Antibody Fv design against a Turicibacter DUF1659 protein

The target was a DUF1659 domain-containing protein from Turicibacter.

Target sequence: MQDIYDRKLSIYLTAGQDDEGKDIVKAKSFSNVRLDTTDEELSQFAEKYVALSSGTHTKSVVADYRML

Starting Fv: VH: EVQLVQSGAEVKKPGSSVKVSCKASGGSFSRSLFSWVRQAPGQGLEWMGVINLYDGEINYAQKFQGRVTITADESTSTAYMELSSLRSEDTAVYYCARMGPPNEEGHSVYWGQGTLVTVSS VL: NFMLTQPHSVSESPGKTVTISCTRSSGSFEFSLVQWYQQRPGSAPTTVIYENDDRPSGVPDRFSGSIDSSSNSASLTISGLKTEDEADYYCQSLHYLSLYSVFGGGTKLTVL

A model of the two together, with the target as the first chain:
Amino acid sequence: MQDIYDRKLSIYLTAGQDDEGKDIVKAKSFSNVRLDTTDEELSQFAEKYVALSSGTHTKSVVADYRML
Amino acid sequence: EVQLVQSGAEVKKPGSSVKVSCKASGGSFSRSLFSWVRQAPGQGLEWMGVINLYDGEINYAQKFQGRVTITADESTSTAYMELSSLRSEDTAVYYCARMGPPNEEGHSVYWGQGTLVTVSS
Amino acid sequence: NFMLTQPHSVSESPGKTVTISCTRSSGSFEFSLVQWYQQRPGSAPTTVIYENDDRPSGVPDRFSGSIDSSSNSASLTISGLKTEDEADYYCQSLHYLSLYSVFGGGTKLTVL
């Protein structure tokens, strides 16, 4: 079912504050995610990536691209 | 700016040990990955191992398991690599390399200048 | 336990584009961070790409990195070639969970 041909993972982290004291949020994206990778595996990867960061993890997003 | 300064060149006899230092400045020392990589004359880069200063985890390449020890001293911001039971084929330039924390100035991989270790009888 | 294979040498004219491949012998680049290093004779390596496709400050945007899952390859692309780009180039795969690394054998880039 689903003709998914590509999957990307984006990890969002705070990266300091702007001049008004508001958090700046940036993403690091990974475009080489296998289509059979589980959410648990992706969460473990994101958790390890975040653990080396000085920022705060705000979210992780999985984007699936499908044919119509 | 991140800088890594390594100890000076050494000449060693077979069977001895060498300990190379790598002093870091210009970035967070903790929350970093420090790798050791060597390059024999005319050859490519060869990974030896890594210390993760965030959690203290250390991993060595299988080839060097049992002969290499990687350590760090946070109080001096210095990483160390010791290679024992030296052989002539261990003659190489030894590099440290540091990957800093994501989302900080200085994130990327920075290299030390290299330390030539010559093993000869 | 895998190898990264790079072409031994590549050459191209100034102003043109070159792509240097880094092909994995087994497994995938998933959970890997790919770096590319430039090394001139007598000098330490310097980083031109880290974490698959990021450039360090000071590296021009004509350097780009990518991963193609279908060919199981990472690539370094250098457009607008300059004679100063002549150097050896190494790929490195760092597995982010285990922190093990593998280096490719290196590619000598000649700019004619």

The site centred on a target helix bearing F45, K48, Y49, A51 and L52. Around it lay loop residues R34, T37, S53 and S54 and strand residues L13, K28 and F30. Binder residues are labelled VH or VL, unlabelled residues are the target's, and numbering is sequential along each chain.

All complexes were modelled, and the outcomes drawn from them are predictions rather than measurements. Each mutant was built on and compared with the reference, the best design up to that point.

1. VL E30D shortened a CDR-L1 glutamate that lay against V33 and R34, formed a salt bridge with R34, and hydrogen-bonded to T37 and the R34 backbone. It was predicted to be tolerated, and the reference stayed. Aspartate kept the R34 interactions but lost V33 and T37, a loss perhaps offset by new hydrogen bonds from VL S28 to R34 and VL S69 to the N32 backbone.

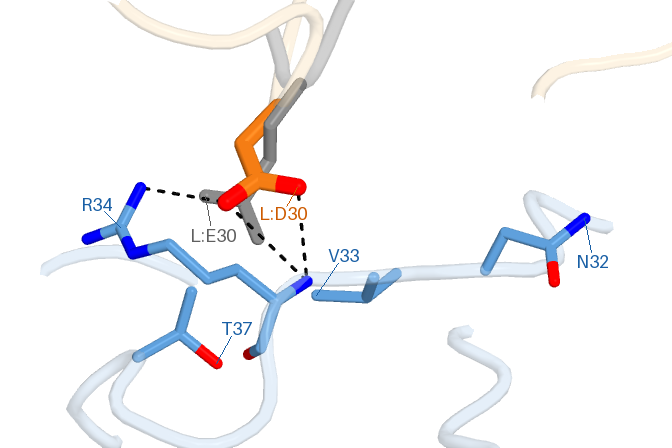
VL E30D beside N32, V33, R34 and T37, with the old side chain gray, the new one orange and target residues blue. In every panel, a dashed line is a polar contact in that particular model; a bond that most other predictions lack is treated as absent in the text.

2. VH Y54R replaced a CDR-H2 tyrosine that rested on A51 and L52 and hydrogen-bonded to the A51 backbone. Predicted to be advantageous, this mutant became the reference. Arginine bonded to the backbones of both A51 and S53, although VH D55 lost its salt bridge with K48. A long hydrogen-bond donor probably suited the exposed carbonyls at the helix end.

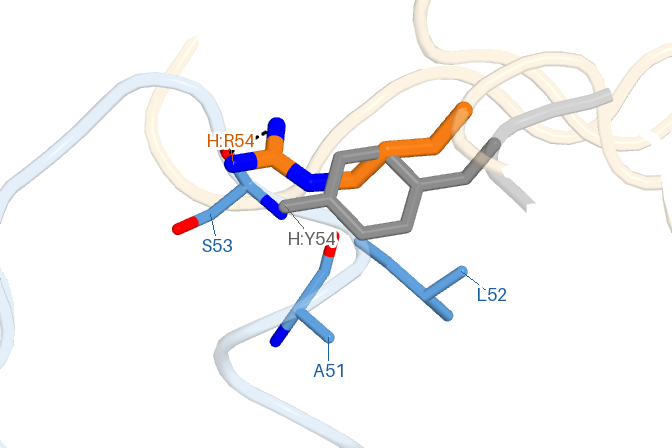
VH Y54R with target A51, L52 and S53.

3. VH R31K + VH P102F changed a CDR-H1 arginine touching S54 and a CDR-H3 proline lying against Y49, L52 and S53. The pair was predicted to be advantageous and was carried forward. Lysine made no lasting contact, while phenylalanine kept the packing and added hydrogen bonds from its backbone to L52 and S54. Removing proline frees a backbone NH, a plausible explanation, though neither mutation was tested alone.

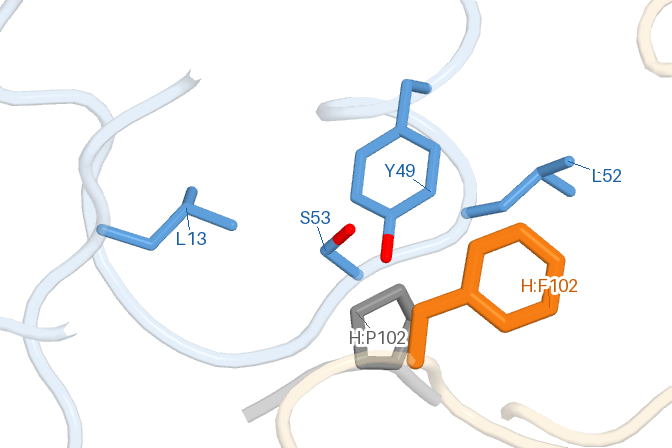
VH P102F with target L13, Y49, L52 and S53.

4. VH R54Y + VL D53Q removed the arginine bonded to the A51 and S53 backbones and a CDR-L2 aspartate paired with K28. This mutant was predicted to be damaging and was dropped. Tyrosine merely rested on A51, and glutamine only grazed K28 and S29. Since VL E51 took up a salt bridge with K28, the lost backbone bonds seemed the likelier cause.

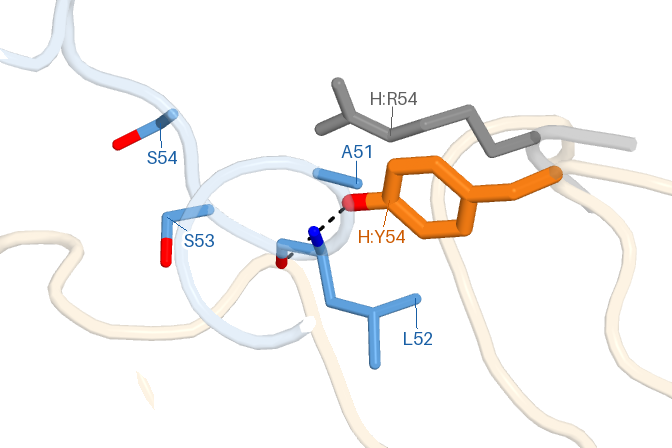
VH R54Y with target A51, L52, S53 and S54.

5. VH N52V + VH R54Q altered a CDR-H2 asparagine that brushed L52, along with the same backbone-bonding arginine. The combination was predicted to be damaging. Valine remained marginal, and glutamine reached the backbone of A51 but not S53. VH N103 also lost its bonds to the T14 and S54 backbones, and these losses may have outweighed a new salt bridge between VH E57 and K48.

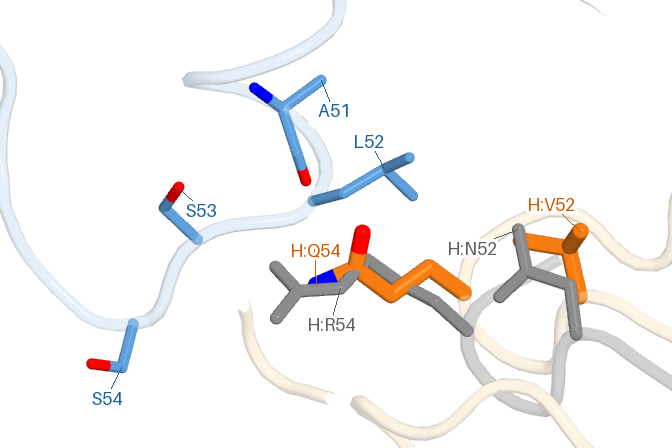
VH N52V + VH R54Q with target A51, L52, S53 and S54.

6. VH R54T + VH N103P exchanged that arginine and a CDR-H3 asparagine that touched L13 and bonded to the T14 and S54 backbones. Together they were predicted to be severely damaging. The pose shifted: threonine sat against A51 and L52 without hydrogen bonds, proline had no stable contact, and VH F102 left Y49 and L52. Losing polar anchors in two loops at once probably unseated the interface.

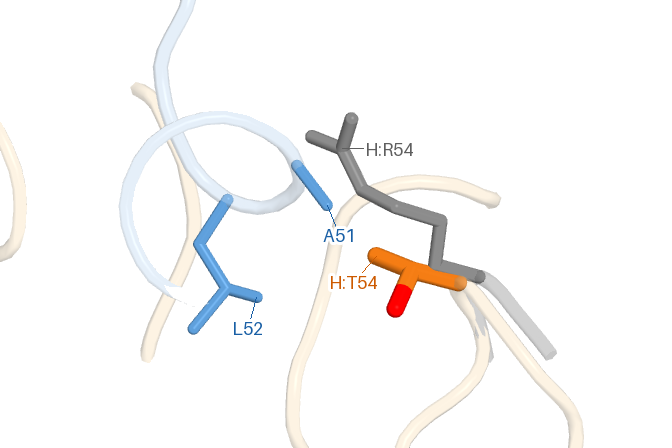
VH R54T with target A51 and L52, the old binder superimposed on the new pose.

7. VL E30W put tryptophan in place of the glutamate that engaged V33, R34 and T37. The mutation was predicted to be damaging. The ring spread across L9, F30, V33, R34, T37, L42 and F45, but the polar bonds disappeared and VL F31 lost contact with L42. Broader packing apparently could not replace hydrogen bonding to this loop.

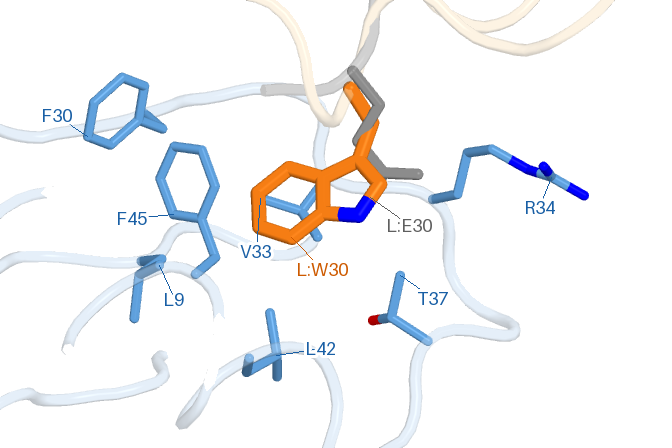
VL E30W with target L9, F30, V33, R34, T37, L42 and F45.

8. VH N52A + VL Y96L trimmed the asparagine skimming L52 and a CDR-L3 tyrosine set against F45 and K48. This pair was predicted to be advantageous and gave the new reference. Alanine made no persistent contact, while leucine reached Y49 as well as F45 and K48. VH K31 took over the S53 backbone bond from VH R54, VH L33 met L52, and VH E57 paired with K48. Smaller side chains may have seated the helix better, but their contributions were not separated.

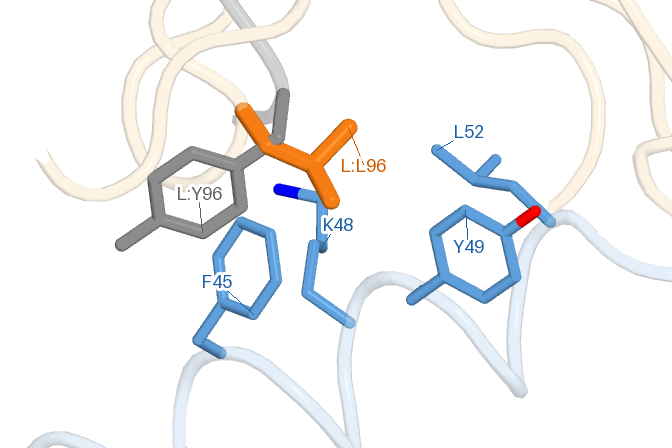
VL Y96L with target F45, K48, Y49 and L52.

9. VL S32N enlarged a CDR-L1 serine that had no regular contact with the target. It was predicted to be tolerated but was not kept. Asparagine found no partner either, which probably explained the neutral result.

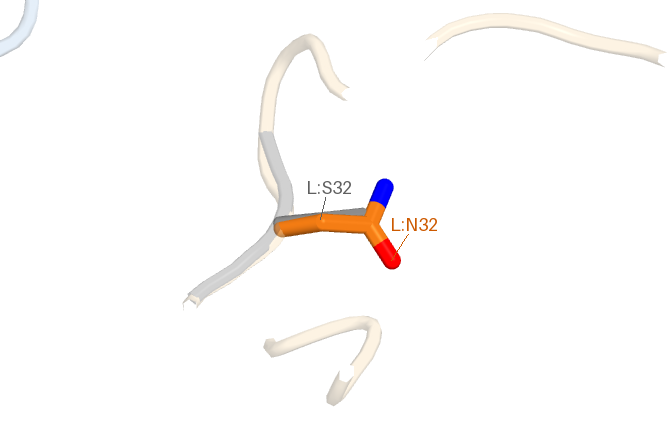
VL S32N, with no target residue near enough to draw.

10. VH F102Y + VL L97D changed the phenylalanine on Y49, L52 and S53 and a CDR-L3 leucine lying along Q44 and K48. The mutant was predicted to be damaging. Tyrosine left Y49 and L52 for L13 and A15, giving up the backbone bond to L52. Aspartate gained a salt bridge with K48 but lost Q44. Either added polar group may have disrupted useful packing on the helix.

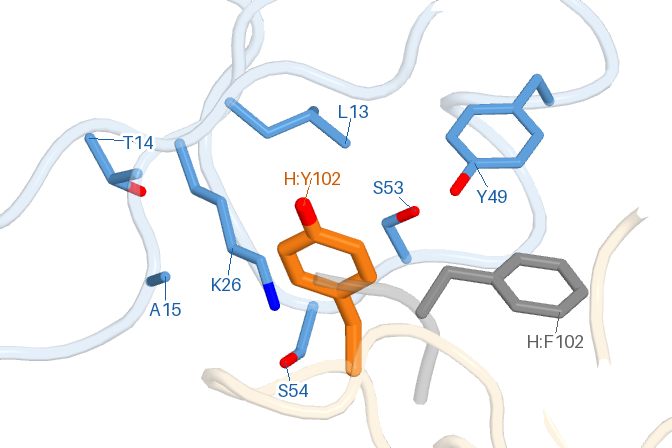
VH F102Y with target L13, A15, Y49, S53 and neighbours, the old binder superimposed on the new pose.

11. VL E30Q + VL D53M neutralised the glutamate beside R34 and the aspartate paired with K28. Predicted to be tolerated, they left the reference unchanged. Glutamine hydrogen-bonded to T37 and the R34 backbone, while methionine had no settled contact. Neither charge seemed essential, perhaps because VL D54 still paired with K28 and glutamine preserved the loop bonding.

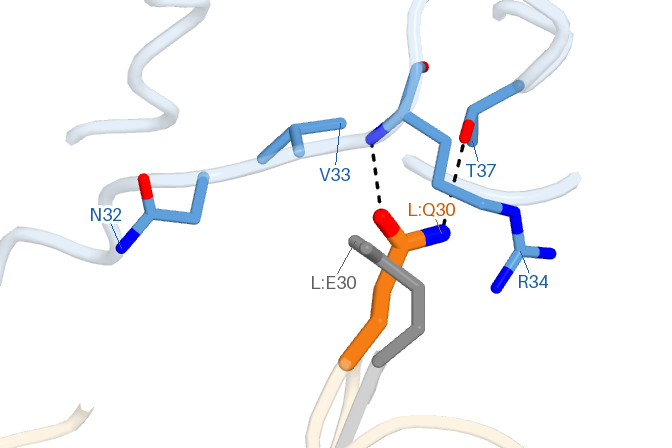
VL E30Q with target N32, V33, R34 and T37.

12. VL F31R replaced a CDR-L1 phenylalanine nestled among T37, E41, L42 and F45. The swap was predicted to be tolerated and was not retained. Arginine touched only E41 and F45, so its long side chain may have preserved the packing that mattered.

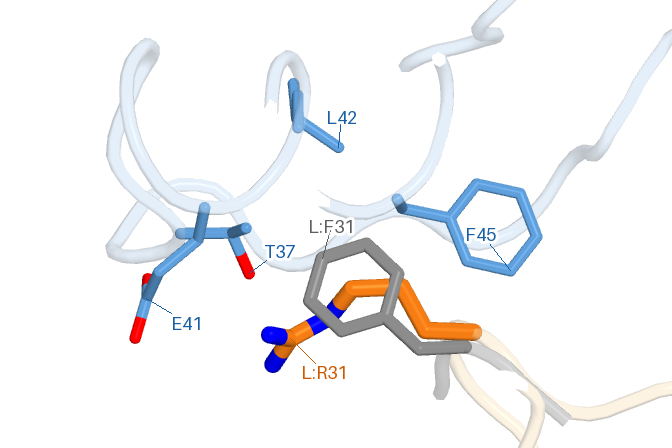
VL F31R with target T37, E41, L42 and F45.

13. VH R54Y restored tyrosine where arginine now touched A51 and bonded only to its backbone. The reversion was predicted to be tolerated, and the reference kept arginine. Tyrosine rested on A51 without a hydrogen bond. Arginine's earlier advantage may have depended on reaching S53, which it no longer did in this background.

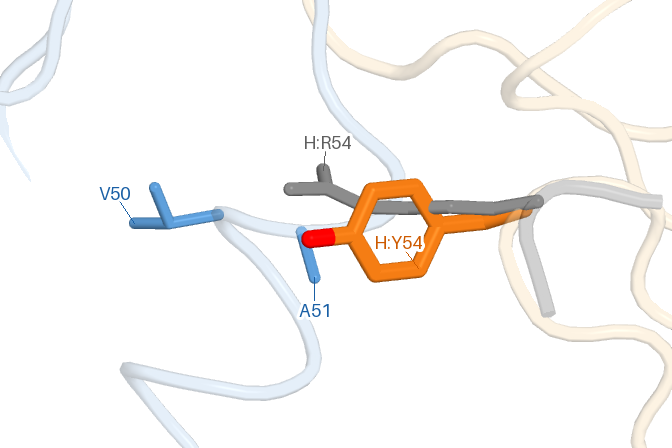
VH R54Y with target V50 and A51.

14. VL E30Y + VL L96W placed aromatics at the glutamate bonded to the R34 backbone and the leucine on F45, K48 and Y49. The pair was predicted to be severely damaging. Tyrosine touched R34 and T37 without that bond, and tryptophan extended to L52. VH F102 and VH N103 lost hydrogen bonds to S54 and T14 respectively, suggesting that the added bulk disturbed CDR-H3.

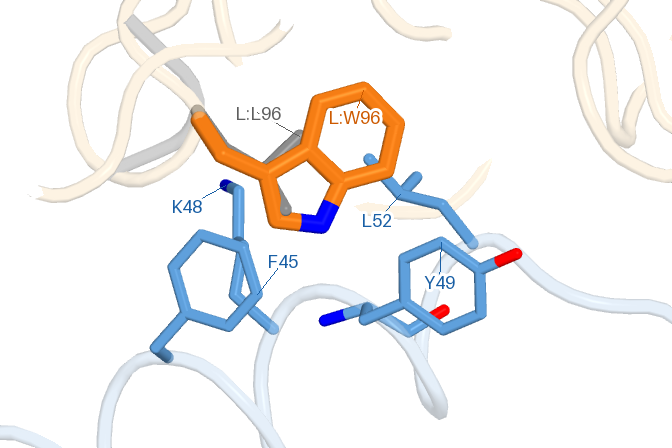
VL L96W with target F45, K48, Y49 and L52.

15. VH A52N + VH F102P reverted a non-contacting alanine and the phenylalanine that gripped Y49 and L52 through S54. This was predicted to be damaging. Asparagine stayed clear of the target, whereas proline touched only S53 and made no backbone bonds. VH N103 also lost L13 and T14, pointing to the proline as the likelier cause.

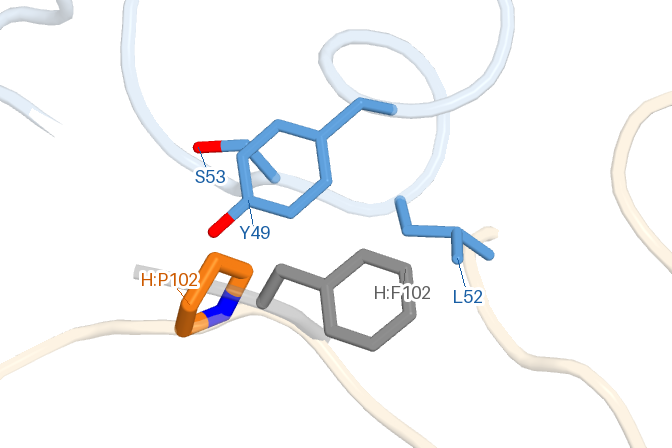
VH F102P with target Y49, L52 and S53.

16. VH F102L + VL L99T changed the same phenylalanine and a CDR-L3 leucine resting on K48. The mutant was predicted to be damaging. VH L102 held Y49 and L52 but lost S53 and S54, while threonine traded packing for a hydrogen bond to K48. Reduced coverage of the helix end may have been responsible, though threonine could also have contributed.

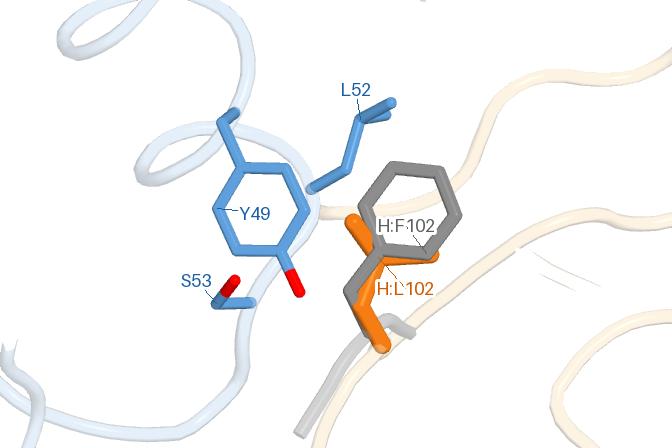
VH F102L with target Y49, L52 and S53.

The best design was mutant 8, carrying VH R31K + VH N52A + VH Y54R + VH P102F + VL Y96L. Together these were predicted to be strongly advantageous over the start, with a confidently modelled interface.

Final Fv: VH: EVQLVQSGAEVKKPGSSVKVSCKASGGSFSKSLFSWVRQAPGQGLEWMGVIALRDGEINYAQKFQGRVTITADESTSTAYMELSSLRSEDTAVYYCARMGPFNEEGHSVYWGQGTLVTVSS VL: NFMLTQPHSVSESPGKTVTISCTRSSGSFEFSLVQWYQQRPGSAPTTVIYENDDRPSGVPDRFSGSIDSSSNSASLTISGLKTEDEADYYCQSLHLLSLYSVFGGGTKLTVL

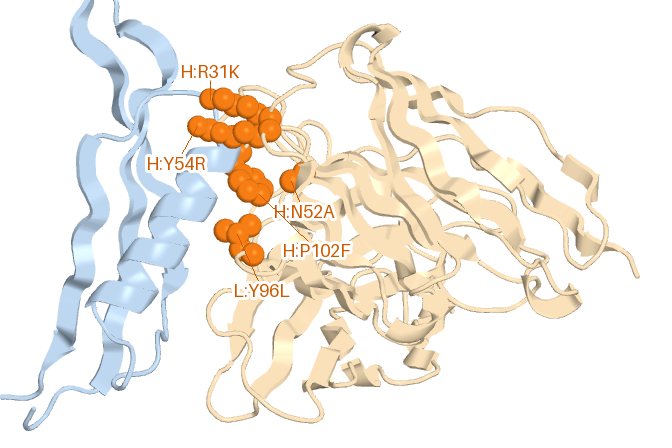
The final complex, with the target pale blue, the binder pale orange and mutated side chains as orange spheres.

The predictions favoured hydrophobic packing along the target helix, combined with hydrogen bonds to the backbone at its end. In CDR-H3, that meant phenylalanine at VH 102 against Y49, L52 and S53, and asparagine at VH 103 bonding to T14 and S54. Arginine at VH 54 was preferred when it reached S53, though tyrosine matched it in the final background. Leucines at VL 96, 97 and 99 covered the helix around K48, and alanine at VH 52 accompanied them, although these positions were tested only in pairs.

Near R34, the models favoured a modest polar side chain at VL 30, such as glutamate, aspartate or glutamine, that bonded to the backbone. VL 31, VL 32 and VL 53 allowed some variation. The predictions argued against large aromatics at VL 30 and, on paired evidence, against tryptophan at VL 96, proline at VH 102 or 103, and tyrosine or leucine at VH 102. Extra packing or salt bridges generally did not make up for lost backbone hydrogen bonds.